# Designing a nanobody against a bacterial response regulatory domain

The target is a response regulatory domain-containing protein from the Parcubacteria group.

Target sequence: MYKVLFVDDHKPFLEMYSLKFSQSGFETAVCQDSSKVLELARQTRPDIIFLDLVMGKHDGIEVLKQLKSTLETKWIPVVMFSNIDNAADRDLCIKNGASHYLVKIRFTPTELAEYARKVLTLM

Starting nanobody, numbered straight along the chain: QVQLVETGGGLVQPGGSLKLSCAASGSSVIILRMGWYRQAPGKQRELVATMTRRGNIESEDSVKGRFTISRDNAKNTVYLQMNSLKPEDTAVYYCNAIGLRGGLVDYWGQGTQVTVSS

Every structure and every binding outcome below is a computed prediction; none has been measured.

## 1. L100F

If L100F is made, the binder is predicted to bind the target better, so this design becomes the parent for the next one. Position 100 lies in CDR3. Leu100 packs against the target's Pro77, Ser99 and Val119. Phe100 keeps those three and adds Val79, His100 and Tyr115, while its backbone gains a hydrogen bond to Ser99. The likely reason is size: a broad aromatic ring covers more of this mostly greasy patch than leucine can.

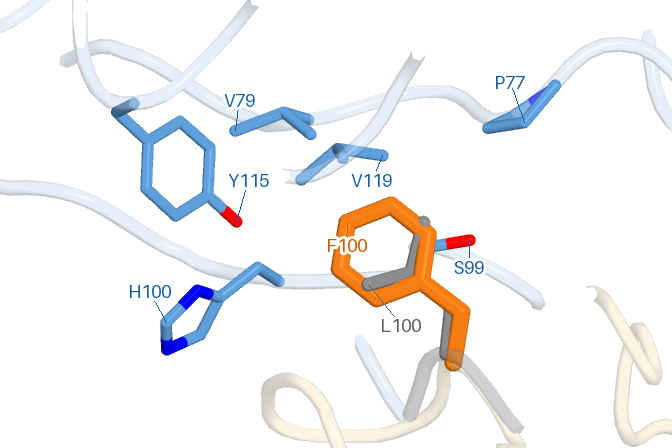
Close-up of L100F, with the old side chain in gray, the new one in orange and the target's Pro77, Val79, Ser99, His100, Tyr115 and Val119 in blue. Dashes in these pictures mark polar contacts in a single prediction; the text counts only contacts that most of the models share.

## 2. F100I

The computed binding call for F100I against the target is a large loss, and the parent stays as it was. Phe100 in the parent touches six target residues, from Pro77 to Val119. With Ile100, the model no longer settles on a trustworthy placement, so there are no new contacts to read. Isoleucine is greasy but has no ring, which probably costs coverage. That can't be the whole story, since the starting Leu100 also lacks a ring and still gave a readable interface.

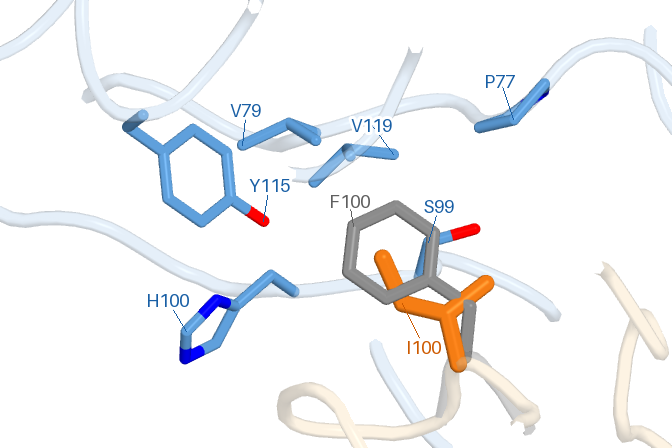
Close-up of F100I beside the target's Pro77, Val79, Ser99, His100, Tyr115 and Val119.

## 3. L32F

For the L32F variant, we'd expect binding to be far weaker than the parent's, and the mutation is dropped. Leu32, in CDR1, packs on Leu122 and Met123 at the target's C-terminal end. Phe32 is just as greasy, yet the predicted complex loses its definition. A plausible reading is that the bulkier ring doesn't fit where leucine did. Greasiness alone, then, doesn't guarantee a good match.

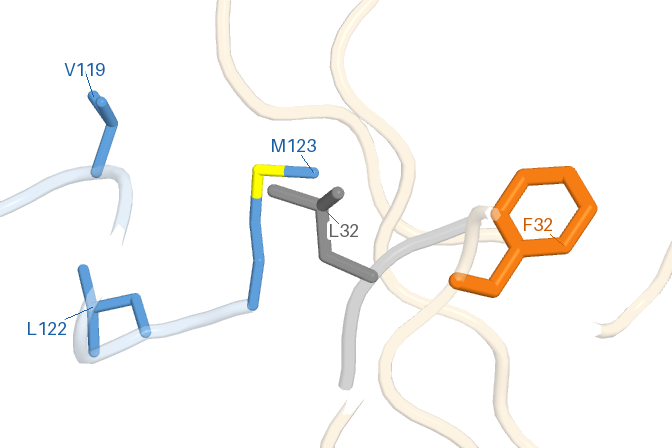
Close-up of L32F beside the target's Val119, Leu122 and Met123.

## 4. L32V + R54Q + F100Y + G103A

Carrying L32V + R54Q + F100Y + G103A, the binder is, in relation to the parent, predicted to be severely impaired in binding. The parent is kept. In it, Leu32 packs on Leu122 and Met123. Arg54, in CDR2, forms a salt bridge with Asp47 and pairs backbone to backbone with Met123. Phe100 fills its six-residue patch, and Gly103 pairs through its backbone with Ser99. None of this can be located reliably in the variant. Glutamine is uncharged and can't keep the salt bridge, which may contribute, but four changes at once leave the blame unassigned.

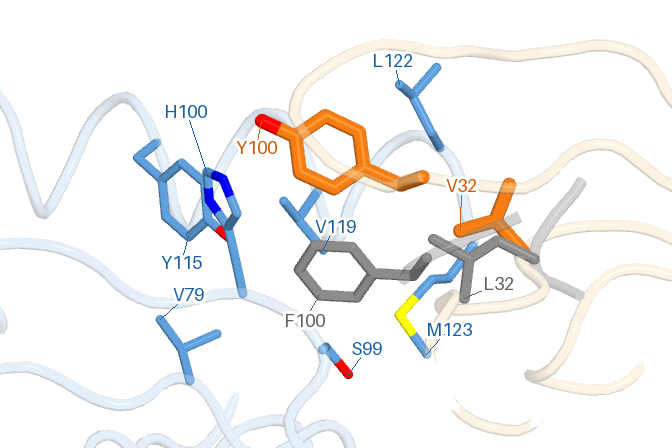
Close-up of F100Y and L32V beside the target's Val79, Ser99, His100, Tyr115, Val119, Leu122 and Met123.

## 5. R33K + R53Y + R101K + G102D

If I had to sum up R33K + R53Y + R101K + G102D in a word, it'd be worse, and by a wide predicted margin. The parent carries on. There, Arg33 (CDR1) packs on Leu122 and shares a backbone hydrogen bond with it. Arg53 (CDR2) only grazes Leu122 and Met123, Arg101 (CDR3) lies against Ile94, and Gly102 pairs through its backbone with Ser99. The variant has no dependable pose. Aspartate puts a charged side chain where glycine had none, a possible problem, though the other three mutations could matter as much.

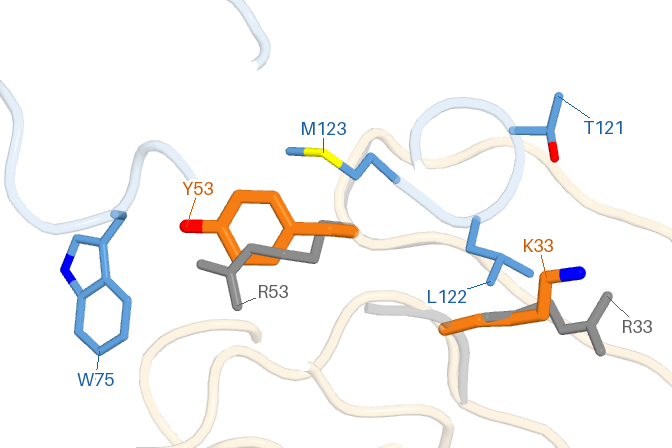
Close-up of R53Y and R33K, with the variant laid onto the earlier design's pose, beside the target's Trp75, Thr121, Leu122 and Met123.

## 6. I30A + R54S + G102D + G103F

If I30A + R54S + G102D + G103F is made, the binder is predicted to bind the target far worse, and the parent is retained. Its Ile30, in CDR1, packs on Trp75 and Pro77; Arg54 holds Asp47 and Met123; Gly102 and Gly103 each pair with Ser99 through the backbone. The model can't place the altered binder with any assurance. Alanine and serine are much smaller than the residues they replace, so lost reach is one possible cause among several.

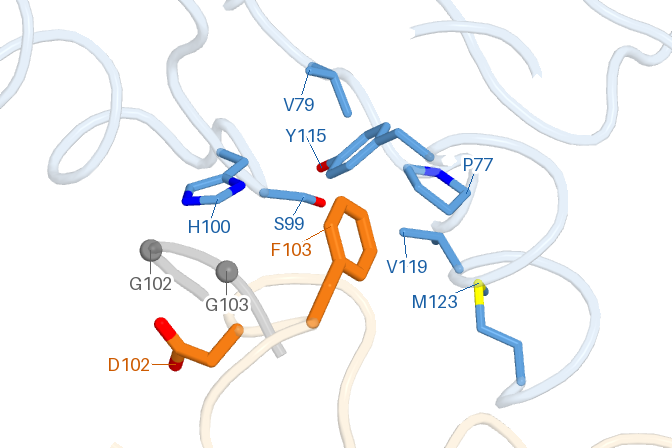
Close-up of G103F and G102D beside the target's Pro77, Val79, Ser99, His100, Tyr115, Val119 and Met123.

## 7. I30V + R33I + R54E + F100G

The predicted binding call for I30V + R33I + R54E + F100G against the target is a heavy loss, so nothing is carried forward. The parent's Ile30 covers Trp75 and Pro77, Arg33 meets Leu122, Arg54 bridges to Asp47, and Phe100 fills its broad patch. After the mutations, no placement stands out as credible. Glu54 would bring a negative charge towards the negative Asp47, which should repel, but this set can't show how much that counts beside losing the ring at 100.

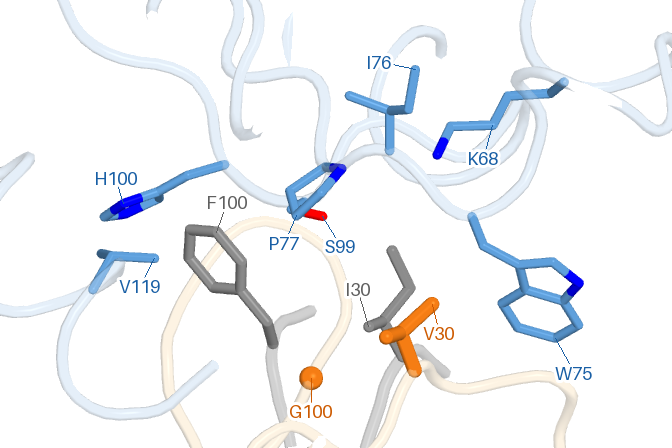
Close-up of F100G and I30V, with the variant laid onto the earlier design's pose, beside the target's Lys68, Trp75, Ile76, Pro77, Ser99, His100 and Val119.

## 8. R54Y + I98R + F100P + L104F

For the R54Y + I98R + F100P + L104F variant, we'd expect binding to be much weaker than the parent's, which remains in use. In the parent, Arg54 bridges to Asp47, Ile98 packs on Leu122, Phe100 covers its patch, and Leu104 packs on Lys118 and Leu122. The last three are all in CDR3. The prediction for the variant is too uncertain to yield contacts. Arg98 would set a charge against greasy Leu122, a reasonable suspect, but not one this combination can single out.

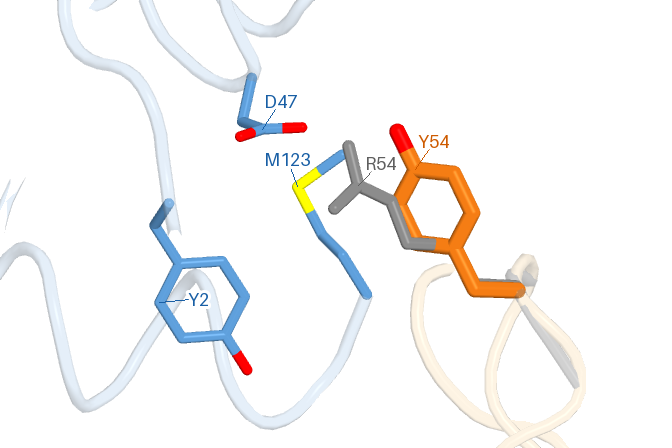
Close-up of R54Y, with the variant laid onto the earlier design's pose, beside the target's Tyr2, Asp47 and Met123.

## 9. I30G

Carrying I30G, the binder is, in relation to the parent, predicted to be impaired in binding, and the mutation is set aside. Here the interface stays readable. Ile30's packing on Trp75 and Pro77 disappears, presumably because glycine has no side chain to offer. The binder's Val29 and Arg53 now pack on Trp75, but Arg101 lets go of Ile94. The neighbours' new contacts evidently don't make up the difference in the prediction.

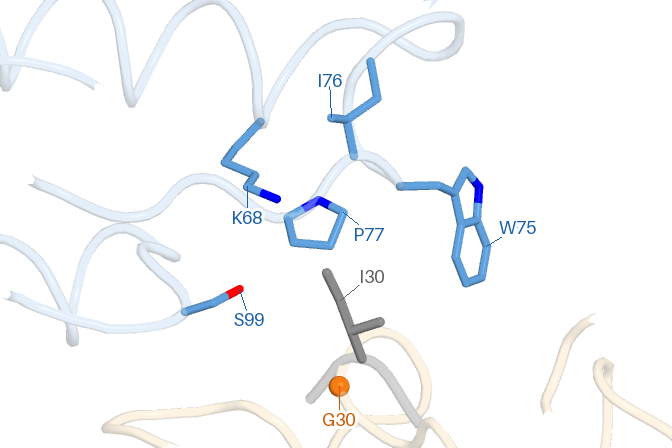
Close-up of I30G beside the target's Lys68, Trp75, Ile76, Pro77 and Ser99.

## 10. G103A

If I had to sum up G103A in a word, it'd be worse, and the predicted drop is large. The parent is unchanged. Gly103 contributes only its backbone, hydrogen-bonded to the backbone of the target's Ser99. Alanine adds a single methyl group, and the complex can no longer be modelled with confidence. Because this mutation stands alone, the result belongs to it: probably there is little room for any side chain here.

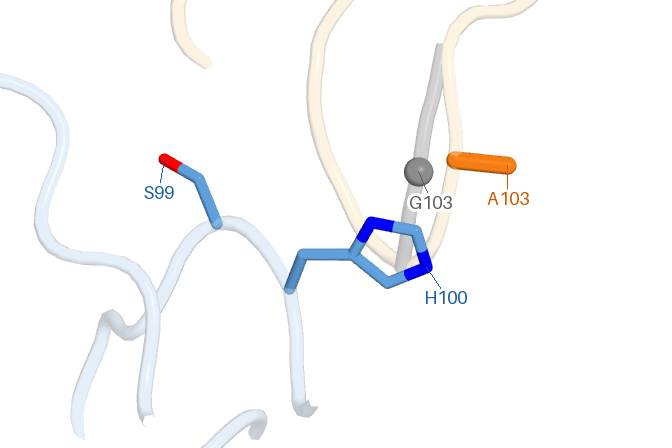
Close-up of G103A beside the target's Ser99 and His100.

## 11. R33D

If R33D is made, the binder is predicted to bind the target far worse, so the parent holds its place. Arg33 both packs on Leu122 and pairs with it backbone to backbone. With Asp33, the modelled pose is unreliable. Aspartate is shorter and negatively charged, so it likely offers Leu122 far less to pack against.

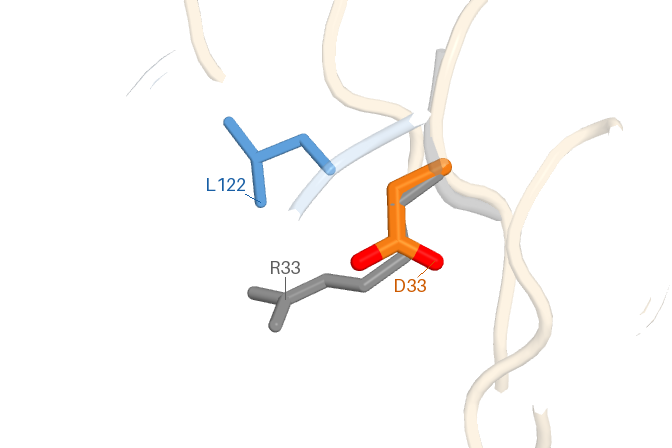
Close-up of R33D, with the variant laid onto the earlier design's pose, beside the target's Leu122.

## 12. F100N

The computed binding call for F100N against the target is a loss, and Phe100 stays. Asn100 hydrogen-bonds to Ser99 and Tyr115 but packs only on Ser99, giving up Pro77, Val79, His100 and Val119. Elsewhere, the binder's Arg53 picks up Trp75. A small polar side chain seems a poor trade here: its hydrogen bonds don't replace the surface the ring covered.

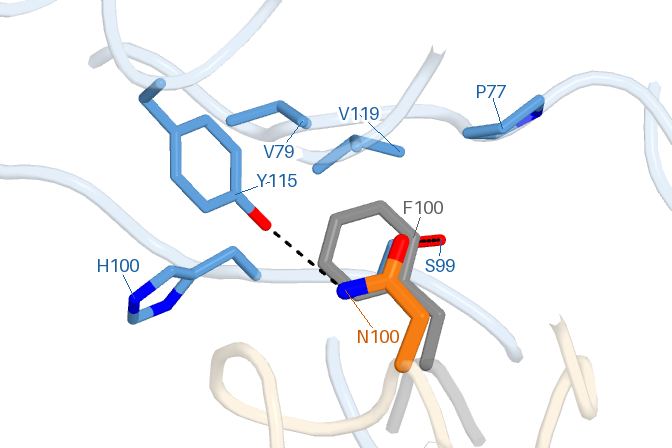
Close-up of F100N beside the target's Pro77, Val79, Ser99, His100, Tyr115 and Val119.

## 13. R101Y

For the R101Y variant, we'd expect binding to be stronger than the parent's, and it becomes the new parent. Arg101 packs on the target's Ile94, and so does Tyr101; the listed partner doesn't change. The gain may come from the quality of that contact, since an aromatic ring usually suits a greasy isoleucine better than a charged chain does. The contacts alone can't confirm it.

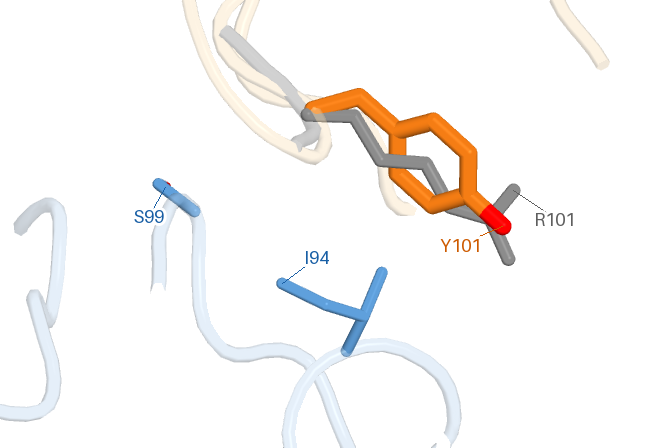
Close-up of R101Y beside the target's Ile94 and Ser99.

## 14. L104I

Carrying L104I, the binder is, in relation to the parent, predicted to be impaired in binding, and the mutation isn't kept. Leu104 packs on Lys118 and Leu122; Ile104 holds only Leu122. The binder's Arg33 also loses both its packing and its backbone hydrogen bond with Leu122. Leucine and isoleucine have the same atoms in a different arrangement, so the side chain's shape probably matters here.

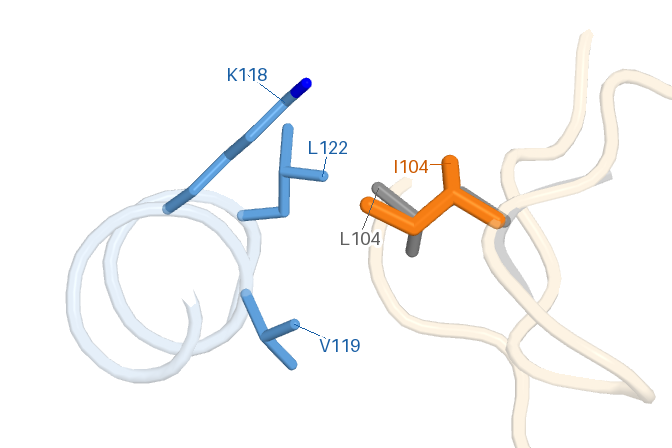
Close-up of L104I beside the target's Lys118, Val119 and Leu122.

## 15. S28N + I30L + G102A + D106E

If I had to sum up S28N + I30L + G102A + D106E in a word, it'd be better, as far as the prediction goes. This design is the new parent. Asn28 (CDR1) makes a marginal contact with Lys95 where Ser28 had none. Leu30 keeps Ile30's packing on Trp75 and Pro77. Ala102 retains the backbone pairing with Ser99 and adds packing on Ile94. Glu106, like Asp106 at the end of CDR3, has no steady contact. Against this, Phe100 loses its backbone hydrogen bond to Ser99. Ala102's small greasy side chain may help, but the four mutations can't be separated.

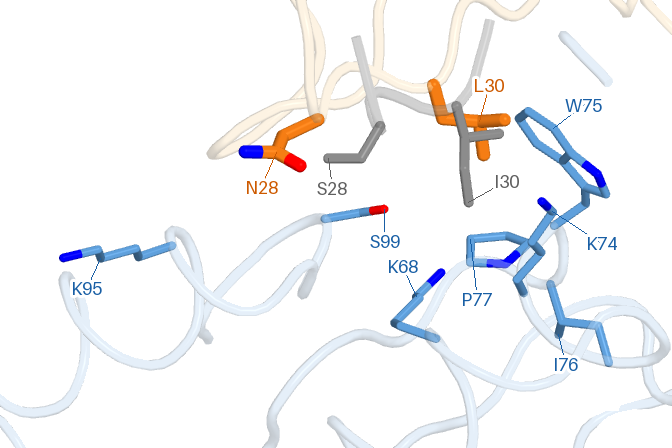
Close-up of I30L and S28N beside the target's Lys68, Lys74, Trp75, Ile76, Pro77, Lys95 and Ser99.

## 16. R33E + R53K + R54K + G103I

If R33E + R53K + R54K + G103I is made, the binder is predicted to bind the target far worse, and the parent stands. In it, Arg33 meets Leu122, Arg53 brushes Trp75, Leu122 and Met123, Arg54 bridges to Asp47, and Gly103 pairs with Ser99. No convincing pose survives. Ile103 is a natural suspect, because even alanine was too much there on its own, but the other three mutations may share in the damage.

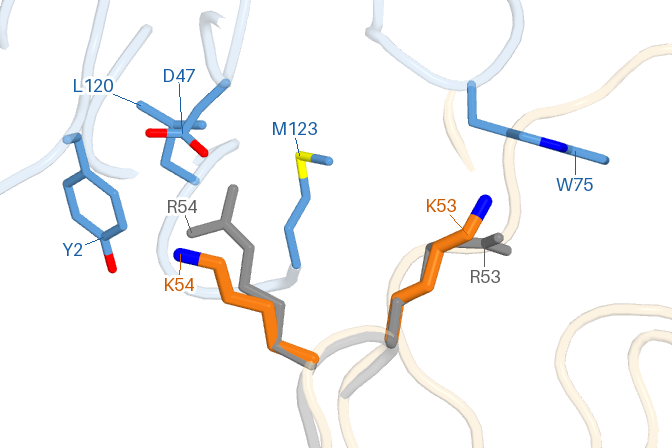
Close-up of R54K and R53K, with the variant laid onto the earlier design's pose, beside the target's Tyr2, Asp47, Trp75, Leu120 and Met123.

## 17. F100Y

The predicted binding call for F100Y against the target is a large loss, so the parent keeps Phe100. The whole binder shifts. Tyr100 packs on His100, Tyr115, Lys118 and Val119, with a backbone hydrogen bond to His100, but leaves Pro77, Val79 and Ser99. Asn28 gains contacts with the target's Arg90, His100 and Tyr101, while Leu30 loses Pro77 and Arg33 loses Leu122. Tyrosine differs from phenylalanine by one hydroxyl, so that added polar group is probably unwelcome in the greasy part of the patch.

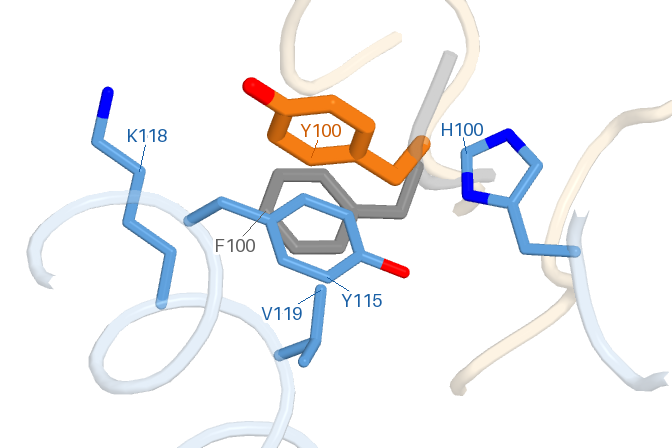
Close-up of F100Y, with the old binder laid onto the new pose, beside the target's His100, Tyr115, Lys118 and Val119.

## 18. R53W + R54K + Y101R + A102I

For the R53W + R54K + Y101R + A102I variant, we'd expect binding to be far weaker than the parent's, and the parent is kept. Much of the interface survives. Trp53 packs on Trp75, Lys54 keeps the salt bridge with Asp47 and the packing on Met123, Arg101 still touches Ile94, and Ile102 keeps both of Ala102's contacts. What goes is the backbone pairing of residue 54 with Met123 and of Arg33 with Leu122. Those losses may contribute, but the contacts don't fully explain so large a drop.

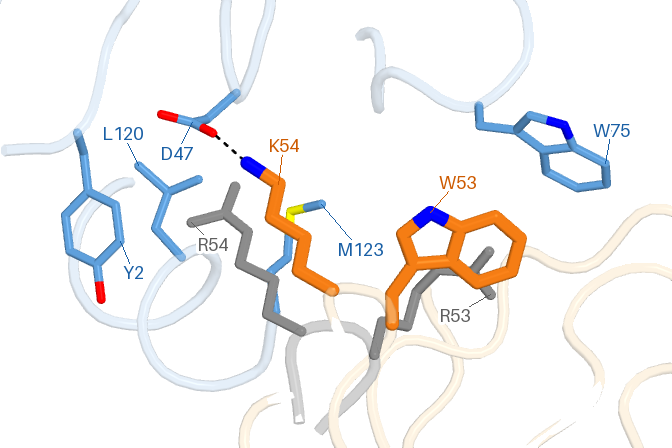
Close-up of R54K and R53W beside the target's Tyr2, Asp47, Trp75, Leu120 and Met123.

## The best design

The best design is the one carrying L100F, R101Y and S28N + I30L + G102A + D106E. It is predicted to bind far better than the starting nanobody, through a confidently modelled interface.

Final sequence: QVQLVETGGGLVQPGGSLKLSCAASGSNVLILRMGWYRQAPGKQRELVATMTRRGNIESEDSVKGRFTISRDNAKNTVYLQMNSLKPEDTAVYYCNAIGFYAGLVEYWGQGTQVTVSS

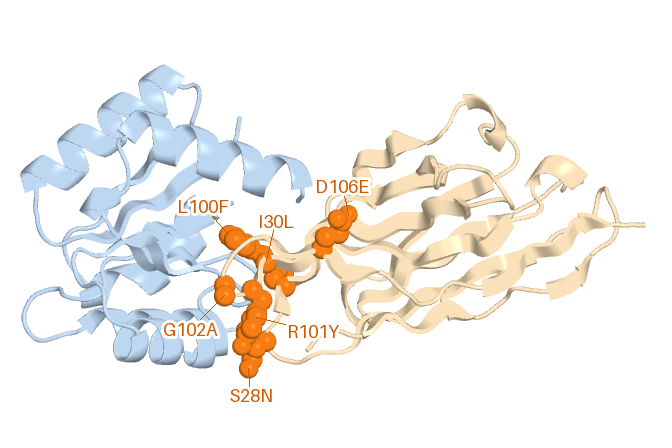
The whole final complex, with the target in pale blue, the binder in pale orange and the side chains that differ from the start as orange spheres.

## What this target wants from a binder

The predictions favor a large, purely greasy aromatic at position 100, set against Pro77, Val79, Ser99, His100, Tyr115 and Val119. Phenylalanine outdoes leucine, while isoleucine, asparagine and tyrosine each fall short on their own.

Next to it, position 103 should stay glycine: alanine alone is costly, and no design with a larger residue there succeeds. Position 101 favors tyrosine over arginine against Ile94. Alanine at 102 belongs to a successful set, though its own share is unknown; aspartate and isoleucine appear there only in failed sets.

In CDR1, position 30 needs a greasy side chain for Trp75 and Pro77. Isoleucine and leucine both serve, and glycine doesn't. Leucine is the safe choice at 32, where phenylalanine is too much, and at 104, where isoleucine falls short. Arg33 is best left alone, and aspartate there is clearly to be avoided.

Arg54 looks valuable for its salt bridge with Asp47 and its pairing with Met123. Every replacement came with other mutations, however, so its importance is likely rather than shown. The effects of Asn28 and Glu106 are also unresolved.

Overall, the predictions favor filling the greasy patch, keeping the backbone pairing with Ser99, Leu122 and Met123 undisturbed, and avoiding polar groups at 100 or any added bulk at 103.